The target is the ribonuclease VapC from Nitrospirota.

Target sequence: MPDYLLDTTIIIDHLRDKSGVPELLERFCSEGGLLCCTPVNIVEVYAGMRDKEKAATDEFLNSLEYYDISREIAGLAGELKRKYSKKGVTLSTPDVLIAATAIKKHLTLVTNNPKHFPIEGLMIYSYER

Starting binder sequence: MEDLRRRKEEFARGGMPLEELERASDEVLRELRRRFEEASRRVDFALMNEIMQLTYELTKVSRKLNSAIAHHFFNQLIKFRTAYRRLLDAVQ

Here is the predicted structure of the unmutated complex.
């Protein structure tokens, strides 16, 4: 049973009851999968939230399994960025940090932008927004 | 749980006077909270999920019940499942 790392957009859609995401996360949880996040997700969600969303945002983020970005994860993220740059693909630092976390922690990344993550060894669950 | 699903159908039909809808919604909310707490004490994830799903459906047919309540139940379910997984992992 997969455990899932939630991309920032999925978290926002959940909080706003959009795009079938509440039903999707409900299904993951009912099947026994953990729902996880990183500091990158925390930063981006708080930066983009509406004032009225603070309480709900706090509660939901606090309910997720949180993975810090260790020195090992940061190192892997840097190597991924370097590797794909050599192939002509520029990956953003937020994206490689998220991808490296998913790889190191054996998580499936949930995203509606799978083209942002053309990374070998990354398990992706893609859904339509 | 059939009794609460019947209440959902009643709310979905509409036409209930505002005072009656508010009272019925309050009664349903109290019962949902009570059953969720009991299911959590028994570590009954299936029932917790069923209660959360019904709460979410009810928010679509009763303005007194908003999505914040369903989100709260979902957040609690996530936390319990995570704690349970950690306990099982610690046993090796």
């Amino acid at each position: 049973m997969p455990d899932y790392l939630l991309d920032t957009t999925i978290i926002i859609d959940h909080l706003r009851d959009k795009s079938g995401v509440p039903e999707l996360l409900e299904r993951f949880c009912s099947e026994g999968g953990l729902l996880c996040c990183t500091p990158v997700n925390i930063v981006e969600v708080y930066a983009g939230m509406r004032d009225k969303e603070k309480a709900a945002t706090d509660e939901f983020l606090n309910s997720l399994e949180y993975y810090d970005i260790s020195r090992e994860i940061a190192g892997l993220a840097g190597e991924l960025k370097r590797k794909y740059s050599k192939k002509g693909v520029t990956l953003s630092t937020p994206d490689v940090l998220i991808a490296a976390t998913a790889i190191k922690k054996h998580l499936t990344l949930v995203t509606n932008n799978p083209k942002h993550f053309p990374i070998e060894g990354l398990m992706i669950y893609s859904y339509e927004r | 749980m059939e009794d609460l699903r019947r209440r959902k159908e009643e709310f979905a039909r509409g036409g209930m006077p505002l005072e009656e809808l508010e009272r019925a919604s309050d009664e349903v909310l109290r019962e949902l909270r009570r059953r969720f707490e009991e299911a959590s004490r028994r570590v009954d994830f299936a029932l917790m999920n069923e209660i959360m799903q019904l709460t979410y459906e009810l928010t679509k047919v009763s303005r007194k019940l908003n999505s914040a309540i369903a989100h709260h139940f979902f957040n609690q379910l996530i936390k319990f499942r995570t704690a349970y997984r950690r306990l099982l992992d610690a046993v090796q």

All structures and binding outcomes described here are computed predictions rather than measurements.

For the binder mutation R85P, predicted binding to the target gets far worse. In the starting design, R85 on helix 4 forms a salt bridge with target D3 and rests against target L34, whereas the mutant cannot be placed reliably on the target. Proline removes the charge and probably also distorts the helix. The starting design remains the parent sequence.

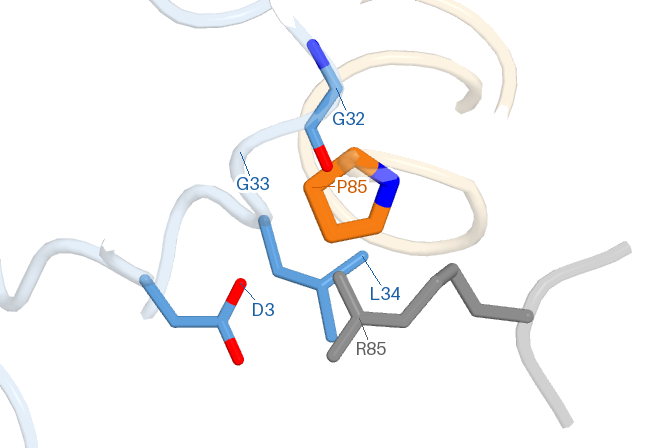
R85P overlaid on the parent pose, with the old side chain in gray, the new one in orange, and target D3, G32, G33 and L34 in blue. Only one of the repeated predictions is pictured each time, with dashes for its possible hydrogen bonds; the text follows the consensus of the predictions, so the two can differ.

As a result of K79D/R81L, much of the predicted affinity is lost, and the pair is discarded. On helix 4 of the parent sequence, K79 lies against target S63, while R81 touches target C29 and hydrogen-bonds to its backbone. The mutant has no dependable binding mode. Leucine cannot make that hydrogen bond, and aspartate may be repelled by target E59, so either could be responsible.

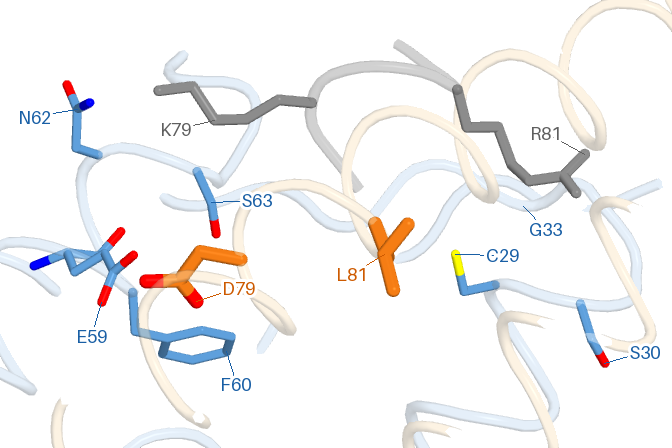
K79D/R81L overlaid on the parent pose, near target C29, S30, E59 and S63.

Modeling suggests that Q53A/N75W greatly loosens binding relative to the parent sequence, which is retained. Binder Q53 on helix 3 hydrogen-bonds to target E26, and binder N75 on helix 4 fits against target E59, F60 and S63. No convincing complex emerges after mutation. Alanine gives up a polar contact, and tryptophan may be too bulky for the space that asparagine occupies.

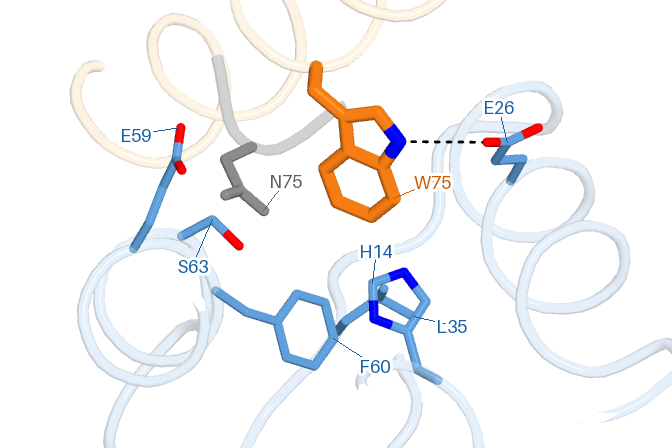
N75W among target H14, E26, L35, E59, F60 and S63.

Carrying F74W/R86E, the binder is predicted to bind far less readily, and neither mutation is kept. Binder F74, on helix 4, sits in a largely hydrophobic pocket lined by target H14, L25, E26, C29, L35 and F60, while binder R86 pairs with target E65. The mutant's placement is uncertain. The larger ring may crowd the pocket, and glutamate would face a like charge.

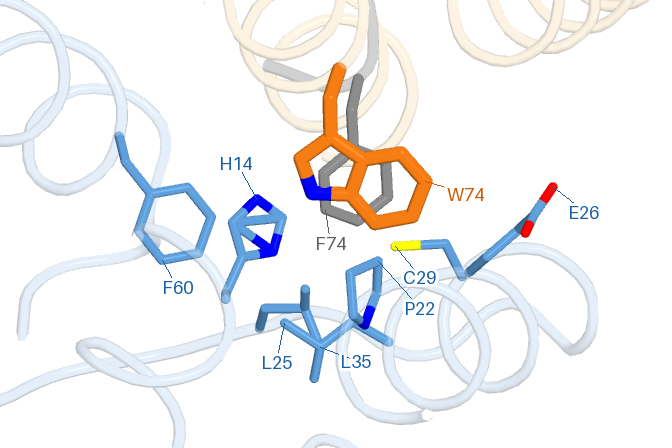
F74W surrounded by target H14, L25, E26, C29, L35 and F60.

M52L/R85W, when placed in the parent sequence, shifts predicted binding very favorably, and both mutations are carried forward. On helix 3, binder M52 touches target E26, but L52 has no persistent partner. Binder W85 gives up the salt bridge to target D3, stays against target L34 and hydrogen-bonds to the backbone of target G32.

Contacts also change elsewhere. Binder Y56 gains target E26 and S30, and binder T59 also reaches E26, while binder Q53 and H71 release target E26 and L15, respectively. A better seating of helix 3 may explain the improvement, but neither mutation can be credited alone.

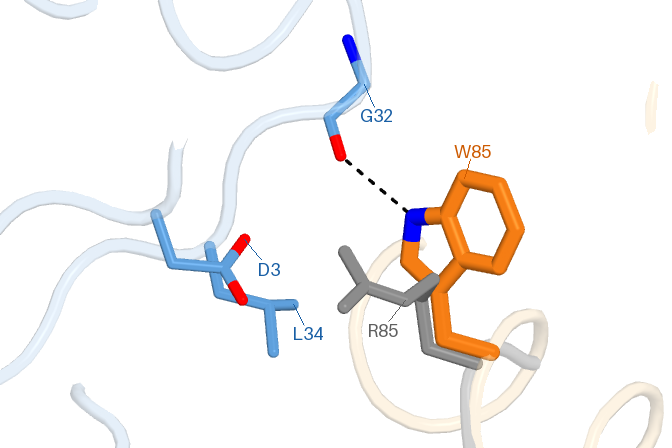
R85W beside target D3, G32 and L34.

With R86F applied, binding is expected to be roughly maintained, and the parent sequence keeps its arginine. Near the end of helix 4, the salt bridge to target E65 gives way to a ring lying against the same residue. This suggests that the charge pair is dispensable when another contact replaces it.

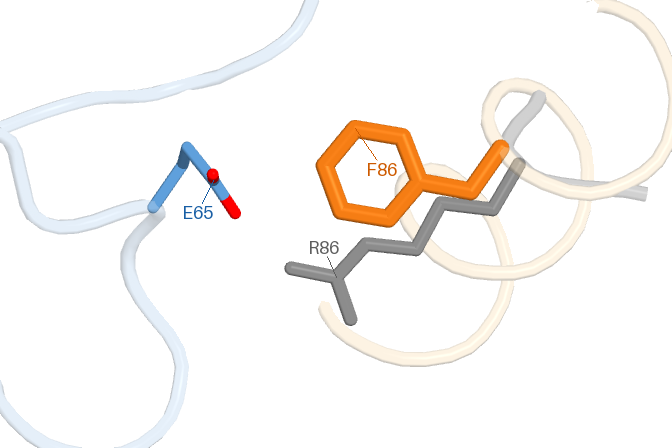
R86F next to target E65.

When it comes to R63F/N75T, predicted binding gets much worse, and the mutant is set aside. In the parent sequence, R63 on helix 3 forms salt bridges with target D17 and E26 and touches target P22, while N75 now hydrogen-bonds to target E59. The mutant finds no well-defined position. Phenylalanine cannot pair with the acidic residues, and the shorter, branched threonine may not reach its partner.

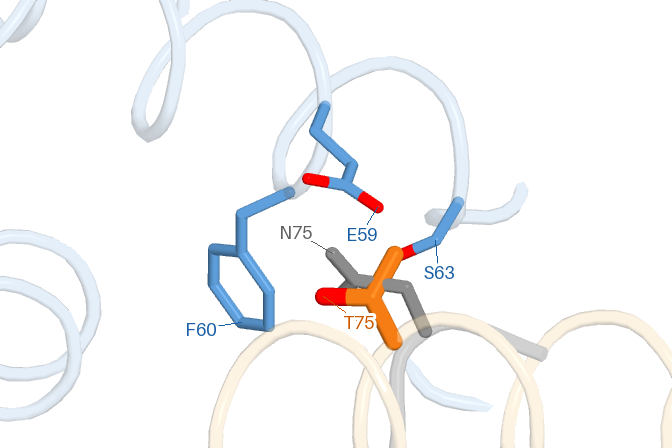
N75T facing target E59, F60 and S63.

As a result of R63Y/S67A, computed affinity falls sharply, so the parent sequence stands. Binder S67 on helix 4 hydrogen-bonds to target D17, which binder R63 also engages. The mutant complex is too uncertain to inspect, but removing both the charge and the hydroxyl plausibly leaves this acidic part of the target poorly matched.

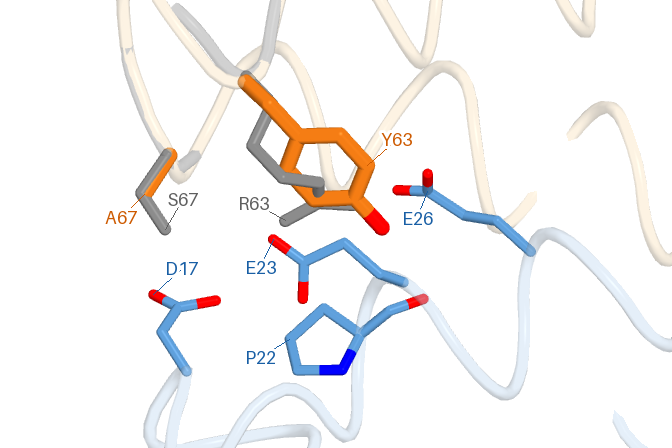
R63Y/S67A overlaid on the parent pose, with target D17, P22, E23 and E26.

The modeled complex suggests that T82I tightens binding, and this mutant becomes the parent sequence. On helix 4, T82 only grazes target L34 and E65. Isoleucine settles against target E65, and binder I78, a turn away, gains contact with target L64. The larger nonpolar side chain appears to fill space that threonine leaves open.

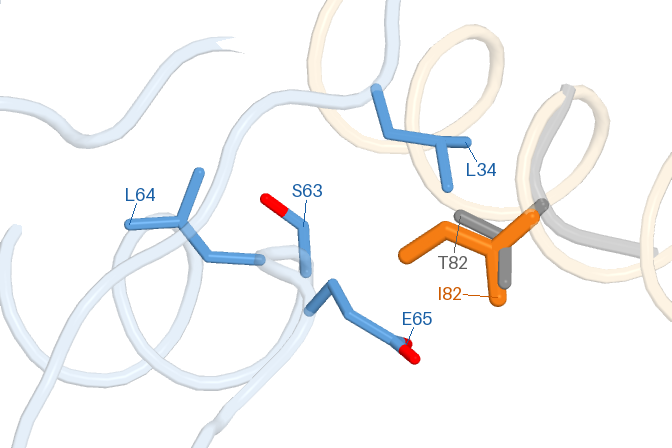
T82I near target L34, S63, L64 and E65.

Bearing H71N, the binder is predicted to bind about as before, and the mutation is not adopted. Binder H71 on helix 4 leans on target H14 and hydrogen-bonds to target D17. Asparagine merely brushes target H14, and binder F74 loses touch with target C29. The histidine's contacts therefore seem to contribute less than their appearance suggests.

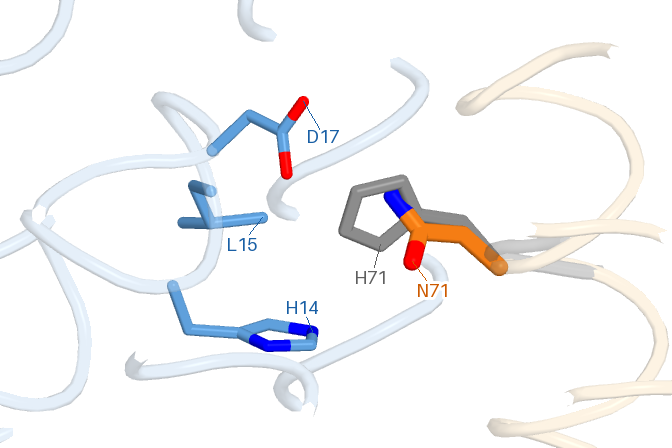
H71N alongside target H14, L15 and D17.

R63K/H72M, when introduced into the parent sequence, shifts predicted binding very unfavorably and is dropped. Binder K63 keeps the arginine's salt bridge to target E26 and adds one to target E23. On helix 4, however, M72 loses the histidine's hydrogen bond to target E59, and the bond from binder N75 to that residue also disappears. These losses may outweigh the new charge pair, although a cost from lysine cannot be excluded.

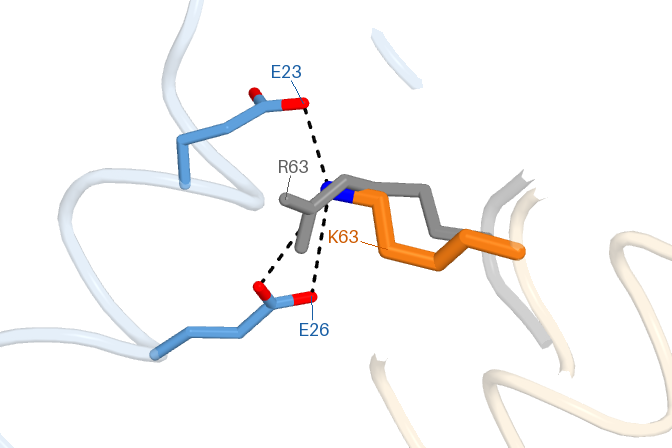
R63K with target E23 and E26.

With F74Y/W85I applied, binding is expected to be greatly reduced, and the parent sequence is unchanged. Binder Y74 hydrogen-bonds to the backbone of target L25 but lacks the phenylalanine's contacts with target C29 and L35. Binder I85 scarcely reaches target L34, against which tryptophan rests. Binder N75 and R81 lose their hydrogen bonds to target E59 and C29, and binder I78 leaves target F60. Accommodating the hydroxyl may displace helix 4, with the smaller residue at position 85 possibly adding to the loss.

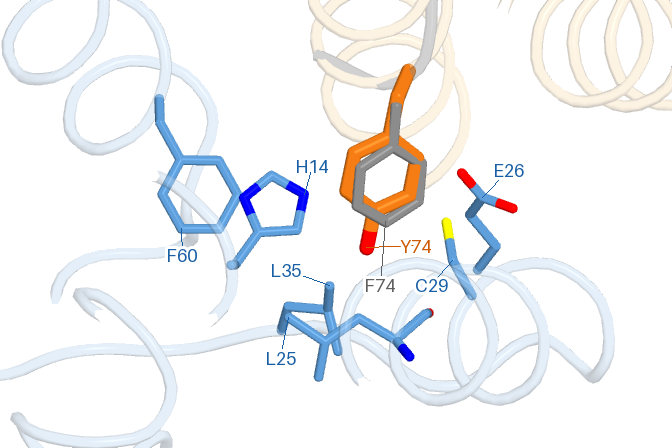
F74Y amid target H14, L25, E26, C29, L35 and F60.

In the case of F74V/R81H, modeled binding gets far worse, and both mutations are rejected. Binder V74 touches target P22 instead of the pocket. Binder H81 remains against target C29 and meets target S30, but hydrogen-bonds to target E26 in place of the C29 backbone. Binder H71 rearranges around target H14 and L15, binder T59 leaves target E26, and binder N75 loses its hydrogen bond to target E59. Such widespread changes suggest that the binder slips when the ring and the arginine go together.

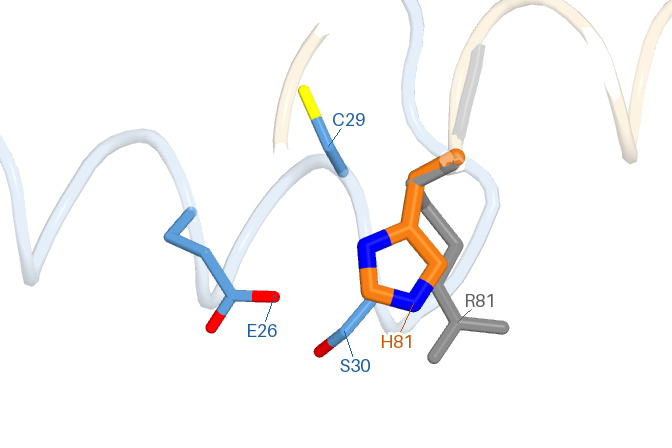
R81H near target E26, C29 and S30, with the parent binder overlaid on the mutant pose.

As a result of S67K/K79L, predicted affinity is substantially diminished, and the pair is not retained. Binder K67 touches target D17 without the serine's hydrogen bond or a salt bridge to replace it. Binder L79 contacts target S63 just as lysine does. The lost hydrogen bond may matter, but these modest changes do not fully explain so large a decline.

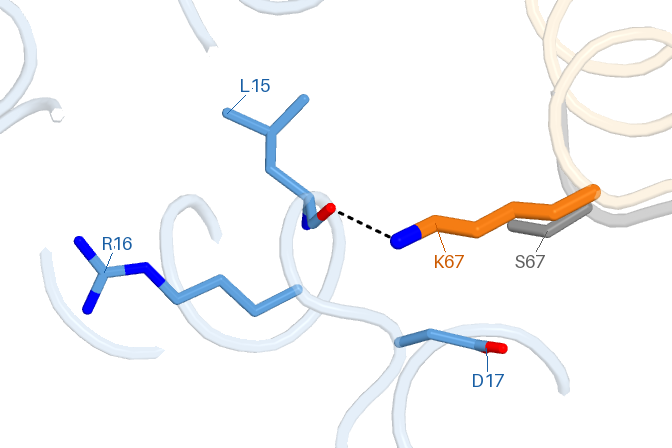
S67K beside target L15, R16 and D17.

Modeling suggests that F74Q/L77R loosens binding severely compared with the parent sequence, which again stays. Binder F74 occupies the pocket, and L77, a turn along helix 4, covers target C29. No reliable arrangement is found for the mutant, plausibly because polar and charged side chains are costly to bury against this nonpolar surface.

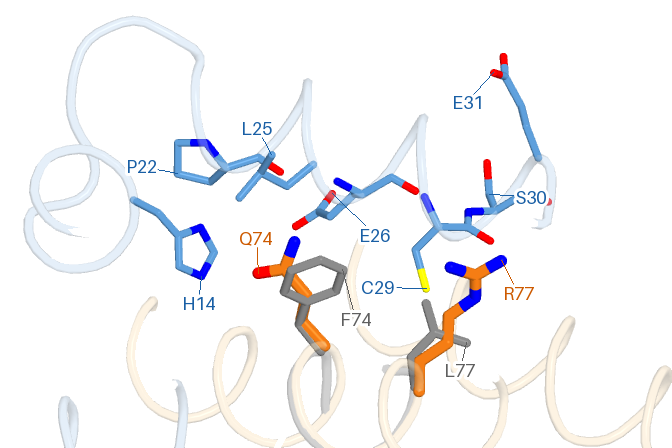
F74Q/L77R overlaid on the parent pose, with target H14, L25, E26, C29 and S30.

Carrying A24G/W85R, the binder is predicted to bind more readily, and both mutations are kept. Binder position 24, on helix 2, makes no lasting target contact as either alanine or glycine. The restored R85 keeps the tryptophan's contact with target L34, and adds a salt bridge to target D3 and a hydrogen bond to the backbone of target G32. These contacts offer a plausible explanation, although an indirect effect of glycine is not ruled out. The result also suggests that the earlier gain from M52L/R85W need not depend on tryptophan.

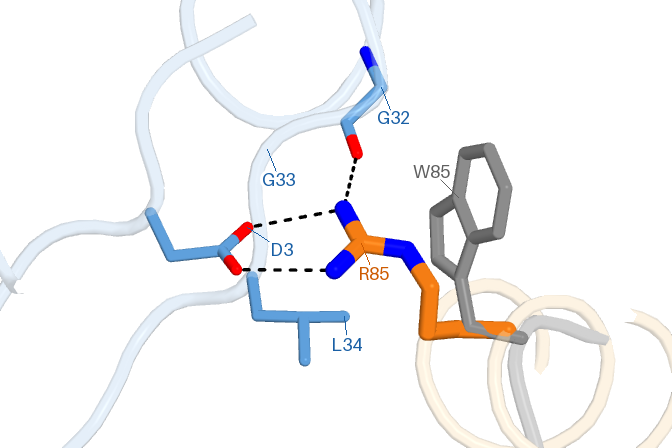
W85R with target D3, G32, G33 and L34.

The best design overall is this last mutant, which differs from the start by A24G/M52L/T82I and is predicted to bind far better.

Final binder sequence: MEDLRRRKEEFARGGMPLEELERGSDEVLRELRRRFEEASRRVDFALMNEILQLTYELTKVSRKLNSAIAHHFFNQLIKFRIAYRRLLDAVQ

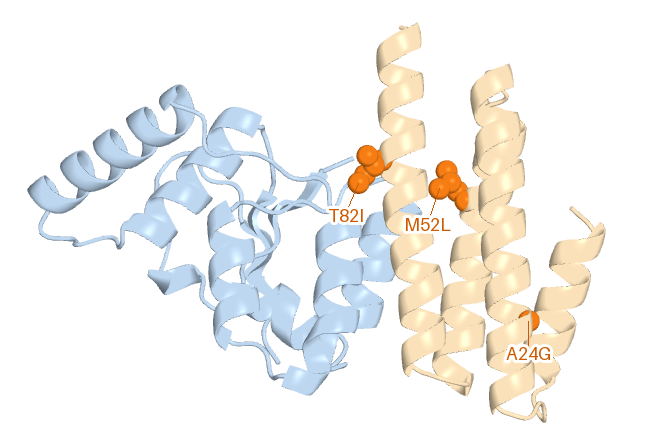
The final complex, with the target in pale blue, the binder in pale orange, and the changes A24G/M52L/T82I as orange spheres.

The predictions favor a binder whose helix 4 presents a nonpolar core: phenylalanine at 74 for the pocket around target L25, C29 and L35, leucine at 77 over target C29, and isoleucines at 78 and 82 near target L64. Of these, I82 alone has a benefit isolated by a single mutation. Around the core, the favored design matches the target's acidic residues with polar partners, placing binder R63 and S67 at target D17, and binder H72 and N75 at target E59. On helix 3, binder Y56, T59 and R63 meet target E26, with leucine at 52 standing clear. Arginines at binder positions 81 and 85 reach the target backbone at C29 and G32, and the latter also pairs with target D3.

Binder positions 71 and 86 appear more permissive, accepting asparagine and phenylalanine, respectively. The predictions disfavor proline at 85 and, on the less direct evidence of paired mutations, a larger, smaller or more polar residue at 74, charge at 77, and replacement of the polar side chains at 63, 67, 72, 75, 79 and 81.